The target was a leucine-rich repeat protein from Prevotella sp.

Target sequence: MNTSLTEEEKQIILQAESNRVSGGIYSEDGHRLLKVLGHQEHFEVKYGVTTICDGALGYHAYLRDVVLPTSVVNVGKCAFVHCPQLYKVEMQGVKYIGDMSFALCKSLTESSCQRLWKQSTTVPLLAADKYSKSH

Starting antibody Fv, with heavy (HC) and light (LC) chains each numbered sequentially: VH: QVQLVQSGAEVKKPGSSVKVSCKASGYTFTNYDINWVRQAPGQGLEWMGRVYPPSGSTDYAEKFKKRVTITADKSTSTAYMELSSLRSEDTAVYYCARYNLALDYFDYWGQGTLVTVSS VL: EIVLTQSPDFQSVTPKEKVTITCSANSALFQVYWYQQKPDQSPKLWVHGDNSLASGVPSRFSGSGSGTDFTLTINSLEAEDAATYYCHHHMNVRGTFGGGTKVEIK

Modelled complex:
Amino acid sequence: MNTSLTEEEKQIILQAESNRVSGGIYSEDGHRLLKVLGHQEHFEVKYGVTTICDGALGYHAYLRDVVLPTSVVNVGKCAFVHCPQLYKVEMQGVKYIGDMSFALCKSLTESSCQRLWKQSTTVPLLAADKYSKSH
Amino acid sequence: QVQLVQSGAEVKKPGSSVKVSCKASGYTFTNYDINWVRQAPGQGLEWMGRVYPPSGSTDYAEKFKKRVTITADKSTSTAYMELSSLRSEDTAVYYCARYNLALDYFDYWGQGTLVTVSS
Amino acid sequence: EIVLTQSPDFQSVTPKEKVTITCSANSALFQVYWYQQKPDQSPKLWVHGDNSLASGVPSRFSGSGSGTDFTLTINSLEAEDAATYYCHHHMNVRGTFGGGTKVEIK
Repeated sequence: MNTSLTEEEKQIILQAESNRVSGGIYSEDGHRLLKVLGHQEHFEVKYGVTTICDGALGYHAYLRDVVLPTSVVNVGKCAFVHCPQLYKVEMQGVKYIGDMSFALCKSLTESSCQRLWKQSTTVPLLAADKYSKSH
Repeated sequence: QVQLVQSGAEVKKPGSSVKVSCKASGYTFTNYDINWVRQAPGQGLEWMGRVYPPSGSTDYAEKFKKRVTITADKSTSTAYMELSSLRSEDTAVYYCARYNLALDYFDYWGQGTLVTVSS
Repeated sequence: EIVLTQSPDFQSVTPKEKVTITCSANSALFQVYWYQQKPDQSPKLWVHGDNSLASGVPSRFSGSGSGTDFTLTINSLEAEDAATYYCHHHMNVRGTFGGGTKVEIK
């Protein structure tokens, strides 16, 4: 599954009304979260989403927790990069976490990342590898 | 045919305020943020802030937060940047720019407005 | 607050020589964009965040880097490349520019 935005998906974001102060921008079929705008403290990803695209939730200064439905399988590169207050991510269905996805999430603990692996019983998580790559 | 046309050059005294306009045409004004960027003579680009026209929501760079007000008038498709308590170091060209949400860059720029602050 | 530091501030380079411009961030970033600005003109997008070139940009330009360190390279400088180059980060609703690198023909 490709986590990078397609040219068509870039057009979807371009055409989306920028008045979505706290909203997610999704692909037309609803399976991909393309980008999240606003200053929300809590965000719930729509049911049916399978993929969090590269960078989709990056740089959210006030984001504290995120709920991913169990349909989410792929988390893209840098998907949550630089979310300093993020302390909780529910990701029970996730099988792949891209490079630097949680880089600079200062409020996440090592046990939070390893718990994601244990909640995903069929896929090894690379949370420790993500932290070592940030070295 | 997207265009951003800014108001003309201004000469101001220290301590006064300036308000620069940016009239947008060729696209749906309420679909895009308008950002303000300035450039002092011989210096680099400096992001000041942005406005989202439908709600009037703003974000300002910390350096300008106490002195800048950025607004939008949906009925005239015009954004404004007002800078108060002017000093000589505020002498600069002020640009408005439209933010391209899909590609995360400024795709259209106004022509720039020179503001000169002198005694 | 994200700060971008460009280096060098200024280069005078012999034609056909390689130019290297660096942009360092105080925090890891997803991507940066590069703008070219010539005197008395508005900036123009030059290199996208995915390092693809903007329309009309010659293939002698390339962008690279990840994390905190990003580079714009001109592999063989042409006269028309004399300009000031800025790195820029804008994600969500906030942005910042590097201090700029002025490139001149020696």

Every structure and binding outcome here was predicted from modeled complexes, not measured.

## Trial 1: LC L29I, S52N, M91F

LC L29 grazed target Y59 and M100, LC S52 had no lasting contact, and LC M91 packed against target Y59. Substituted together, they probably made a far worse binder. The variant could not be placed reliably on the target, so no single substitution could be blamed. The starting design remained the current lead.

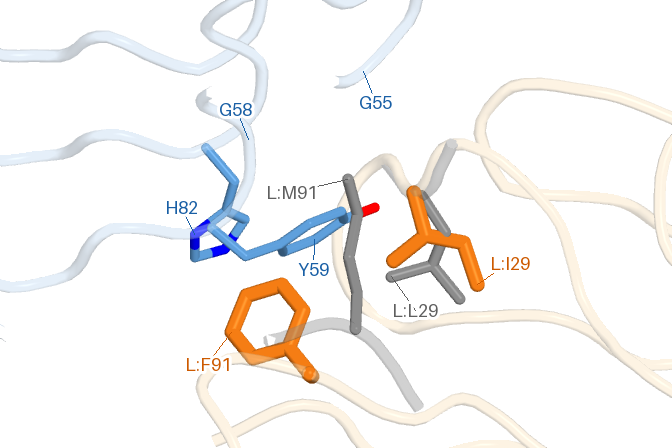
LC M91F and L29I overlaid on the earlier pose near target Y59 and H82, with old side chains gray, new ones orange and target residues blue. Only one of the repeated predictions is pictured each time, with dashes for its possible hydrogen bonds; the text counts only contacts that most of the models share.

## Trial 2: HC D104W

HC D104, in CDR-H3, formed a salt bridge with target K35. Versus the current lead, D104W was predicted to be far weaker and was dropped. No dependable pose emerged, but tryptophan removed the negative charge and added bulk, and either could have hurt.

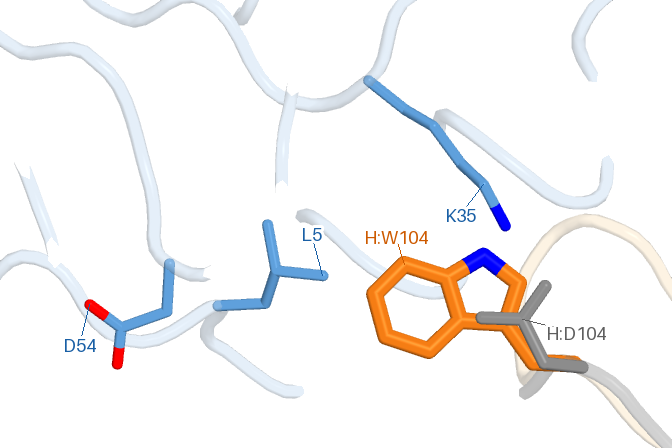
HC D104W overlaid on the earlier pose near target L5, K35 and D54.

## Trial 3: HC D104E; LC F30Y, H89W

HC D104 paired with target K35, and LC H89 rested on target Y59. LC F30 lay against target D54, G55 and C78, with a backbone hydrogen bond to Y59. Set against the current lead, the variant's predicted binding was far inferior. Its placement was uncertain. All three side chains grew, so crowding was plausible.

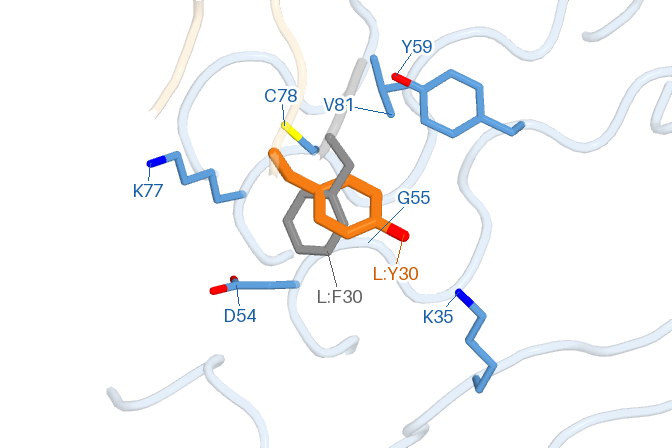
LC F30Y among target D54, G55, Y59 and C78.

## Trial 4: LC N92T

LC N92, in CDR-L3, hydrogen-bonded to target H60. Had N92T been adopted, the target would probably have been held more weakly. The pose was unresolved, though shorter, branched threonine may not have reached where the amide did.

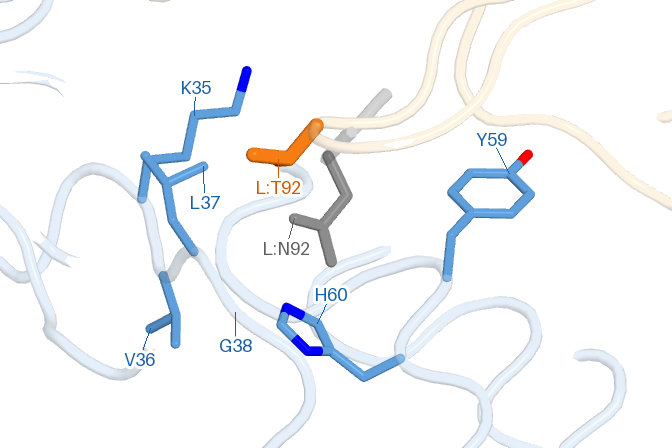
LC N92T overlaid on the earlier pose near target Y59 and H60.

## Trial 5: LC A28P

LC A28, in CDR-L1, only brushed target Y59, H82, M100 and L104. A28P probably made a better binder, and it became the current lead. The proline packed against target M100, L104 and Y131 and made a backbone hydrogen bond to H82. Its ring likely offered more nonpolar surface to this hydrophobic patch while stiffening the loop.

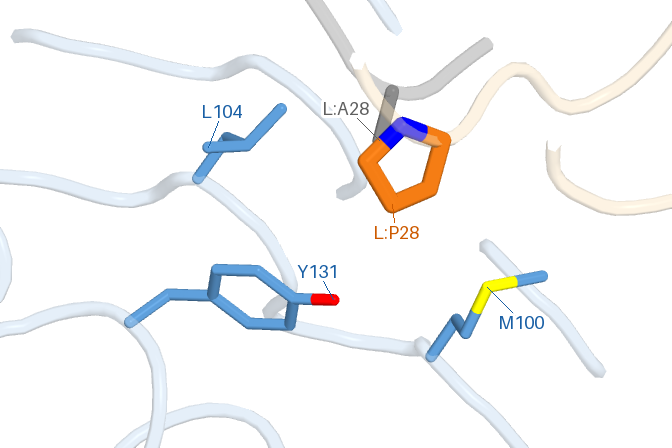
LC A28P beside target M100, L104 and Y131.

## Trial 6: LC P28A, F30N, M91F

LC P28 occupied that patch, LC F30 covered target D54, G55 and C78, and LC M91 met target G58 and Y59. Versus the current lead, predicted binding was far weaker, and no reliable pose was found. Undoing the proline probably contributed, and losing the aromatic ring at LC 30 or adding one at LC 91 may have cost more.

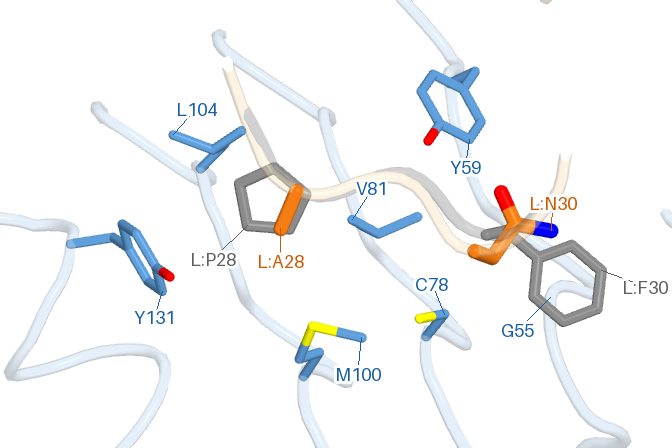
LC F30N and P28A overlaid on the earlier pose near target Y59, C78, M100 and L104.

## Trial 7: HC D59N, N100Q, L101M

In the current lead, HC D59 lightly touched target Y62, HC N100 grazed target L14, and HC L101 skimmed target K35 and L37. The variant's modeled binding was far superior, and all three substitutions were carried forward.

HC N59 still only brushed target Y62, but HC Q100 now packed against target L14. HC M101 lay on target L37 and G38, with a backbone hydrogen bond to E17, and LC M91 gained packing with target H82. The longer CDR-H3 side chains may have seated the loop better, although this trial could not divide the credit.

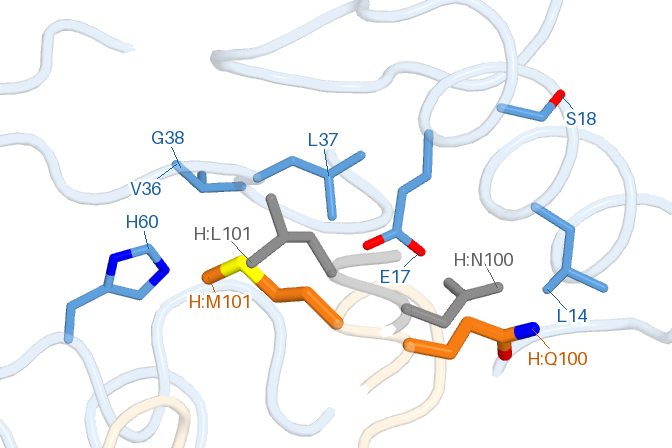
HC L101M and N100Q beside target L14, E17, L37 and G38.

## Trial 8: LC L29I

LC L29 made glancing contact with target Y59 and M100. With L29I, the target was expected to be held about equally tightly, so leucine stayed. Isoleucine skimmed target Y59, C78 and H82, while HC M101 lost its packing with target G38 and LC N92 with target Y59. This tolerance suggested that the other substitutions drove the loss in trial 1, though the background differed.

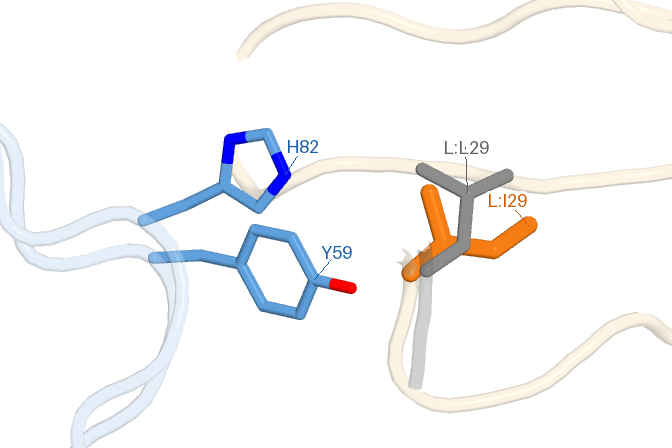
LC L29I beside target Y59 and H82.

## Trial 9: HC Y99L

HC Y99, in CDR-H3, scarcely reached target E17. Y99L probably made a far worse binder and was discarded. Leucine kept no stable target contact, HC M101 lost its packing with target L37 and G38, and HC A102 lost its packing with target L14. The tyrosine had likely supported the loop shape that positioned its neighbors.

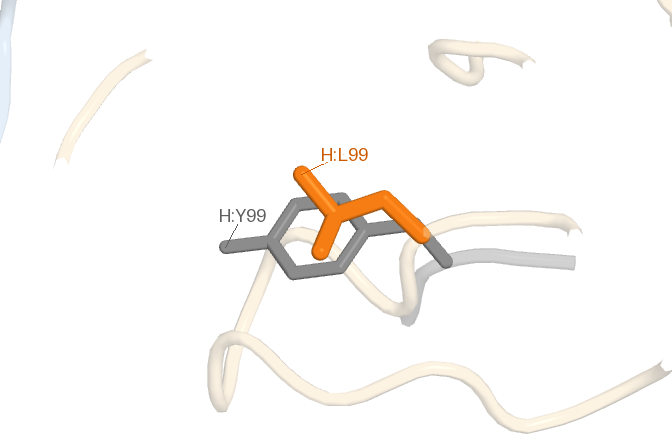
HC Y99L, with no target residue near enough to draw.

## Trial 10: HC T30D

HC T30, in CDR-H1, brushed target R20. Versus the current lead, T30D was predicted to be roughly equivalent and was not kept. Aspartate likewise only brushed the arginine. The opposite charges formed no salt bridge, which may explain why little changed.

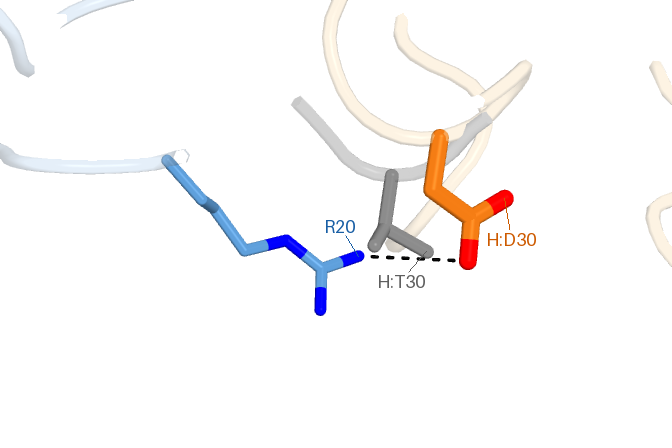
HC T30D beside target R20.

## Trial 11: HC M101L

HC M101 packed against target L37 and G38 and had a backbone hydrogen bond to E17. Set against the current lead, M101L showed inferior predicted binding, so methionine stayed. Leucine retained the hydrogen bond and the packing with target L37, but lost G38. This isolated a benefit of methionine, probably the reach of its flexible, unbranched side chain.

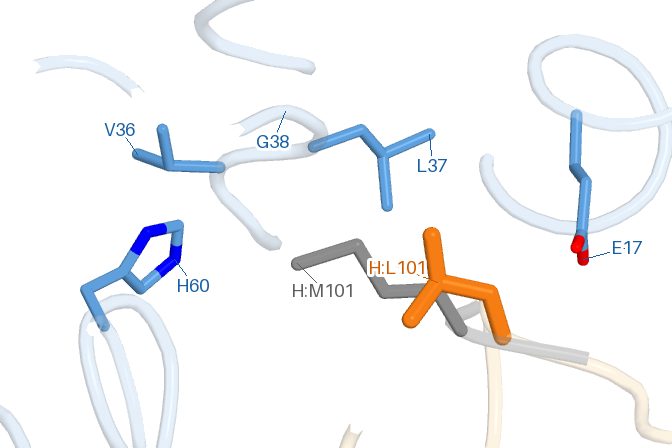
HC M101L beside target E17, L37 and G38.

## Trial 12: HC D33N, Y99Q; LC Q31L

Neither HC D33 nor LC Q31 touched the target consistently, and HC Y99 grazed target E17. Had these substitutions been adopted, the target would probably have been held far more weakly. No trustworthy pose emerged. Removing the tyrosine was a likely cause, given trial 9, but the others could have contributed.

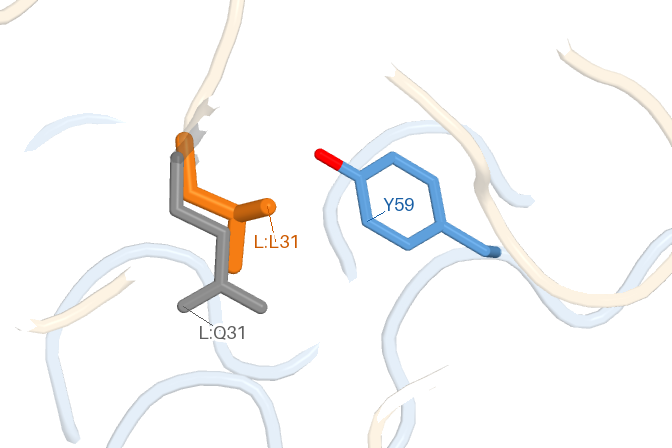
LC Q31L overlaid on the earlier pose near target Y59.

## Trial 13: HC S57T

HC S57, in CDR-H2, had no persistent target contact. S57T was probably neutral for binding and was left out. Threonine did not engage the target either, so its extra methyl group presumably had little to act on.

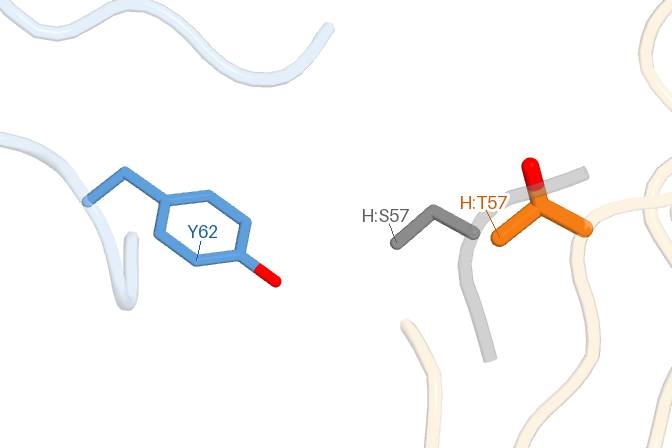
HC S57T near target Y62.

## Trial 14: HC N31F, Y52H; LC M91L

HC N31 hydrogen-bonded to the backbone of target S18 and leaned on R20. HC Y52 grazed target H39, and LC M91 packed against target Y59 and H82. Versus the current lead, the variant was predicted to be far weaker and was dropped.

HC F31 still met target R20 but lacked the hydrogen bond, HC H52 packed against target H39, and LC L91 kept both partners. Elsewhere, HC L103 lost its packing with target K10. The lost interactions may have outweighed the new contact.

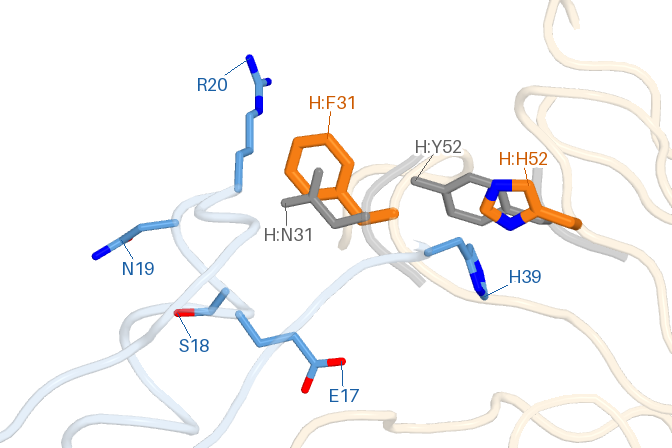
HC N31F and Y52H beside target S18, R20 and H39.

## Trial 15: HC D33T, Y99N; LC M91R

HC D33 lacked steady contact, HC Y99 skimmed target E17, and LC M91 rested on target Y59 and H82. Set against the current lead, the variant's computed binding was far inferior. It could not be positioned with confidence. Losing the tyrosine and putting a charge into a packing site were both plausible causes.

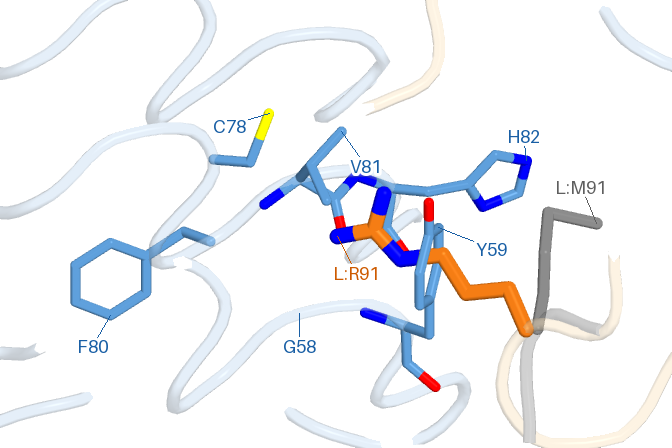
LC M91R overlaid on the earlier pose near target Y59, V81 and H82.

## Trial 16: HC L103S

HC L103, in CDR-H3, packed against target K10 and L14. With L103S, the target was expected to be held more weakly, so leucine stayed. Serine merely brushed target L14, and was probably too small and polar to cover that leucine and the lysine's hydrocarbon stem.

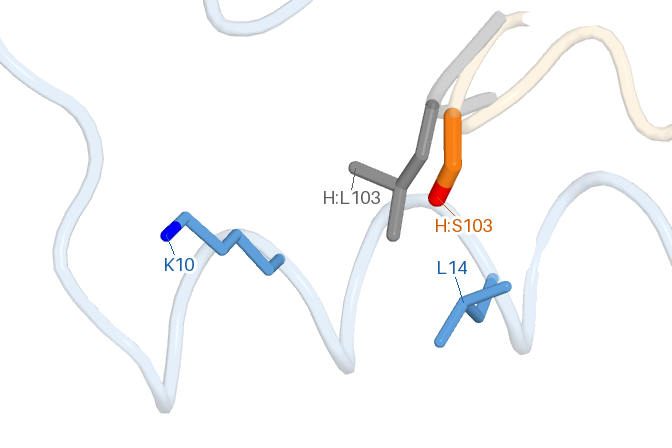
HC L103S beside target K10 and L14.

## The resulting design

The best design carried LC A28P and HC D59N, N100Q and L101M. It was predicted to bind far better than the start, with moderate confidence in its modeled interface.

Final sequence: VH: QVQLVQSGAEVKKPGSSVKVSCKASGYTFTNYDINWVRQAPGQGLEWMGRVYPPSGSTNYAEKFKKRVTITADKSTSTAYMELSSLRSEDTAVYYCARYQMALDYFDYWGQGTLVTVSS VL: EIVLTQSPDFQSVTPKEKVTITCSANSPLFQVYWYQQKPDQSPKLWVHGDNSLASGVPSRFSGSGSGTDFTLTINSLEAEDAATYYCHHHMNVRGTFGGGTKVEIK

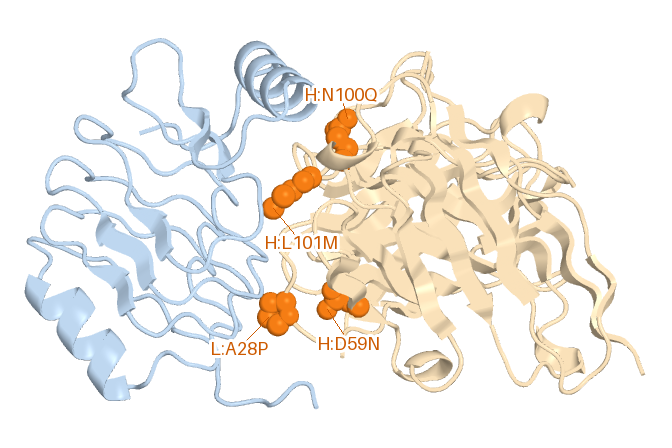
The final complex, with the target pale blue, the binder pale orange and side chains that differ from the start as orange spheres.

## What the predictions favored

CDR-H3 carried much of the interface. HC Q100, A102 and L103 together covered the target helix bearing K10, I13, L14 and E17, while HC M101 reached target L37 and G38. The predictions favored methionine over leucine at HC 101, hydrophobic leucine over serine at HC 103, and tyrosine at HC 99 despite its slight direct contact.

LC F30, H89, M91 and N92 gathered around target Y59, supplying aromatic rings, flexible nonpolar packing and hydrogen bonds. Asparagine was preferred to threonine at LC 92, and finally bonded to the backbone of target Y59. Proline was favored at LC 28, although its packing was no longer among the final design's main contacts. Acidic HC D104 and LC D50 paired with target K35 and K10, respectively, and polar HC N31 bonded to the backbone of target S18.

The predictions argued against replacing HC Y99, shrinking HC L103 or trading the charge of HC D104 for bulk. Substitutions at HC N31 and LC F30, H89 and M91 also warranted caution, though they were tried only in combination. Modest substitutions at the margins, at LC 29, HC 30 and HC 57, brought no predicted gain.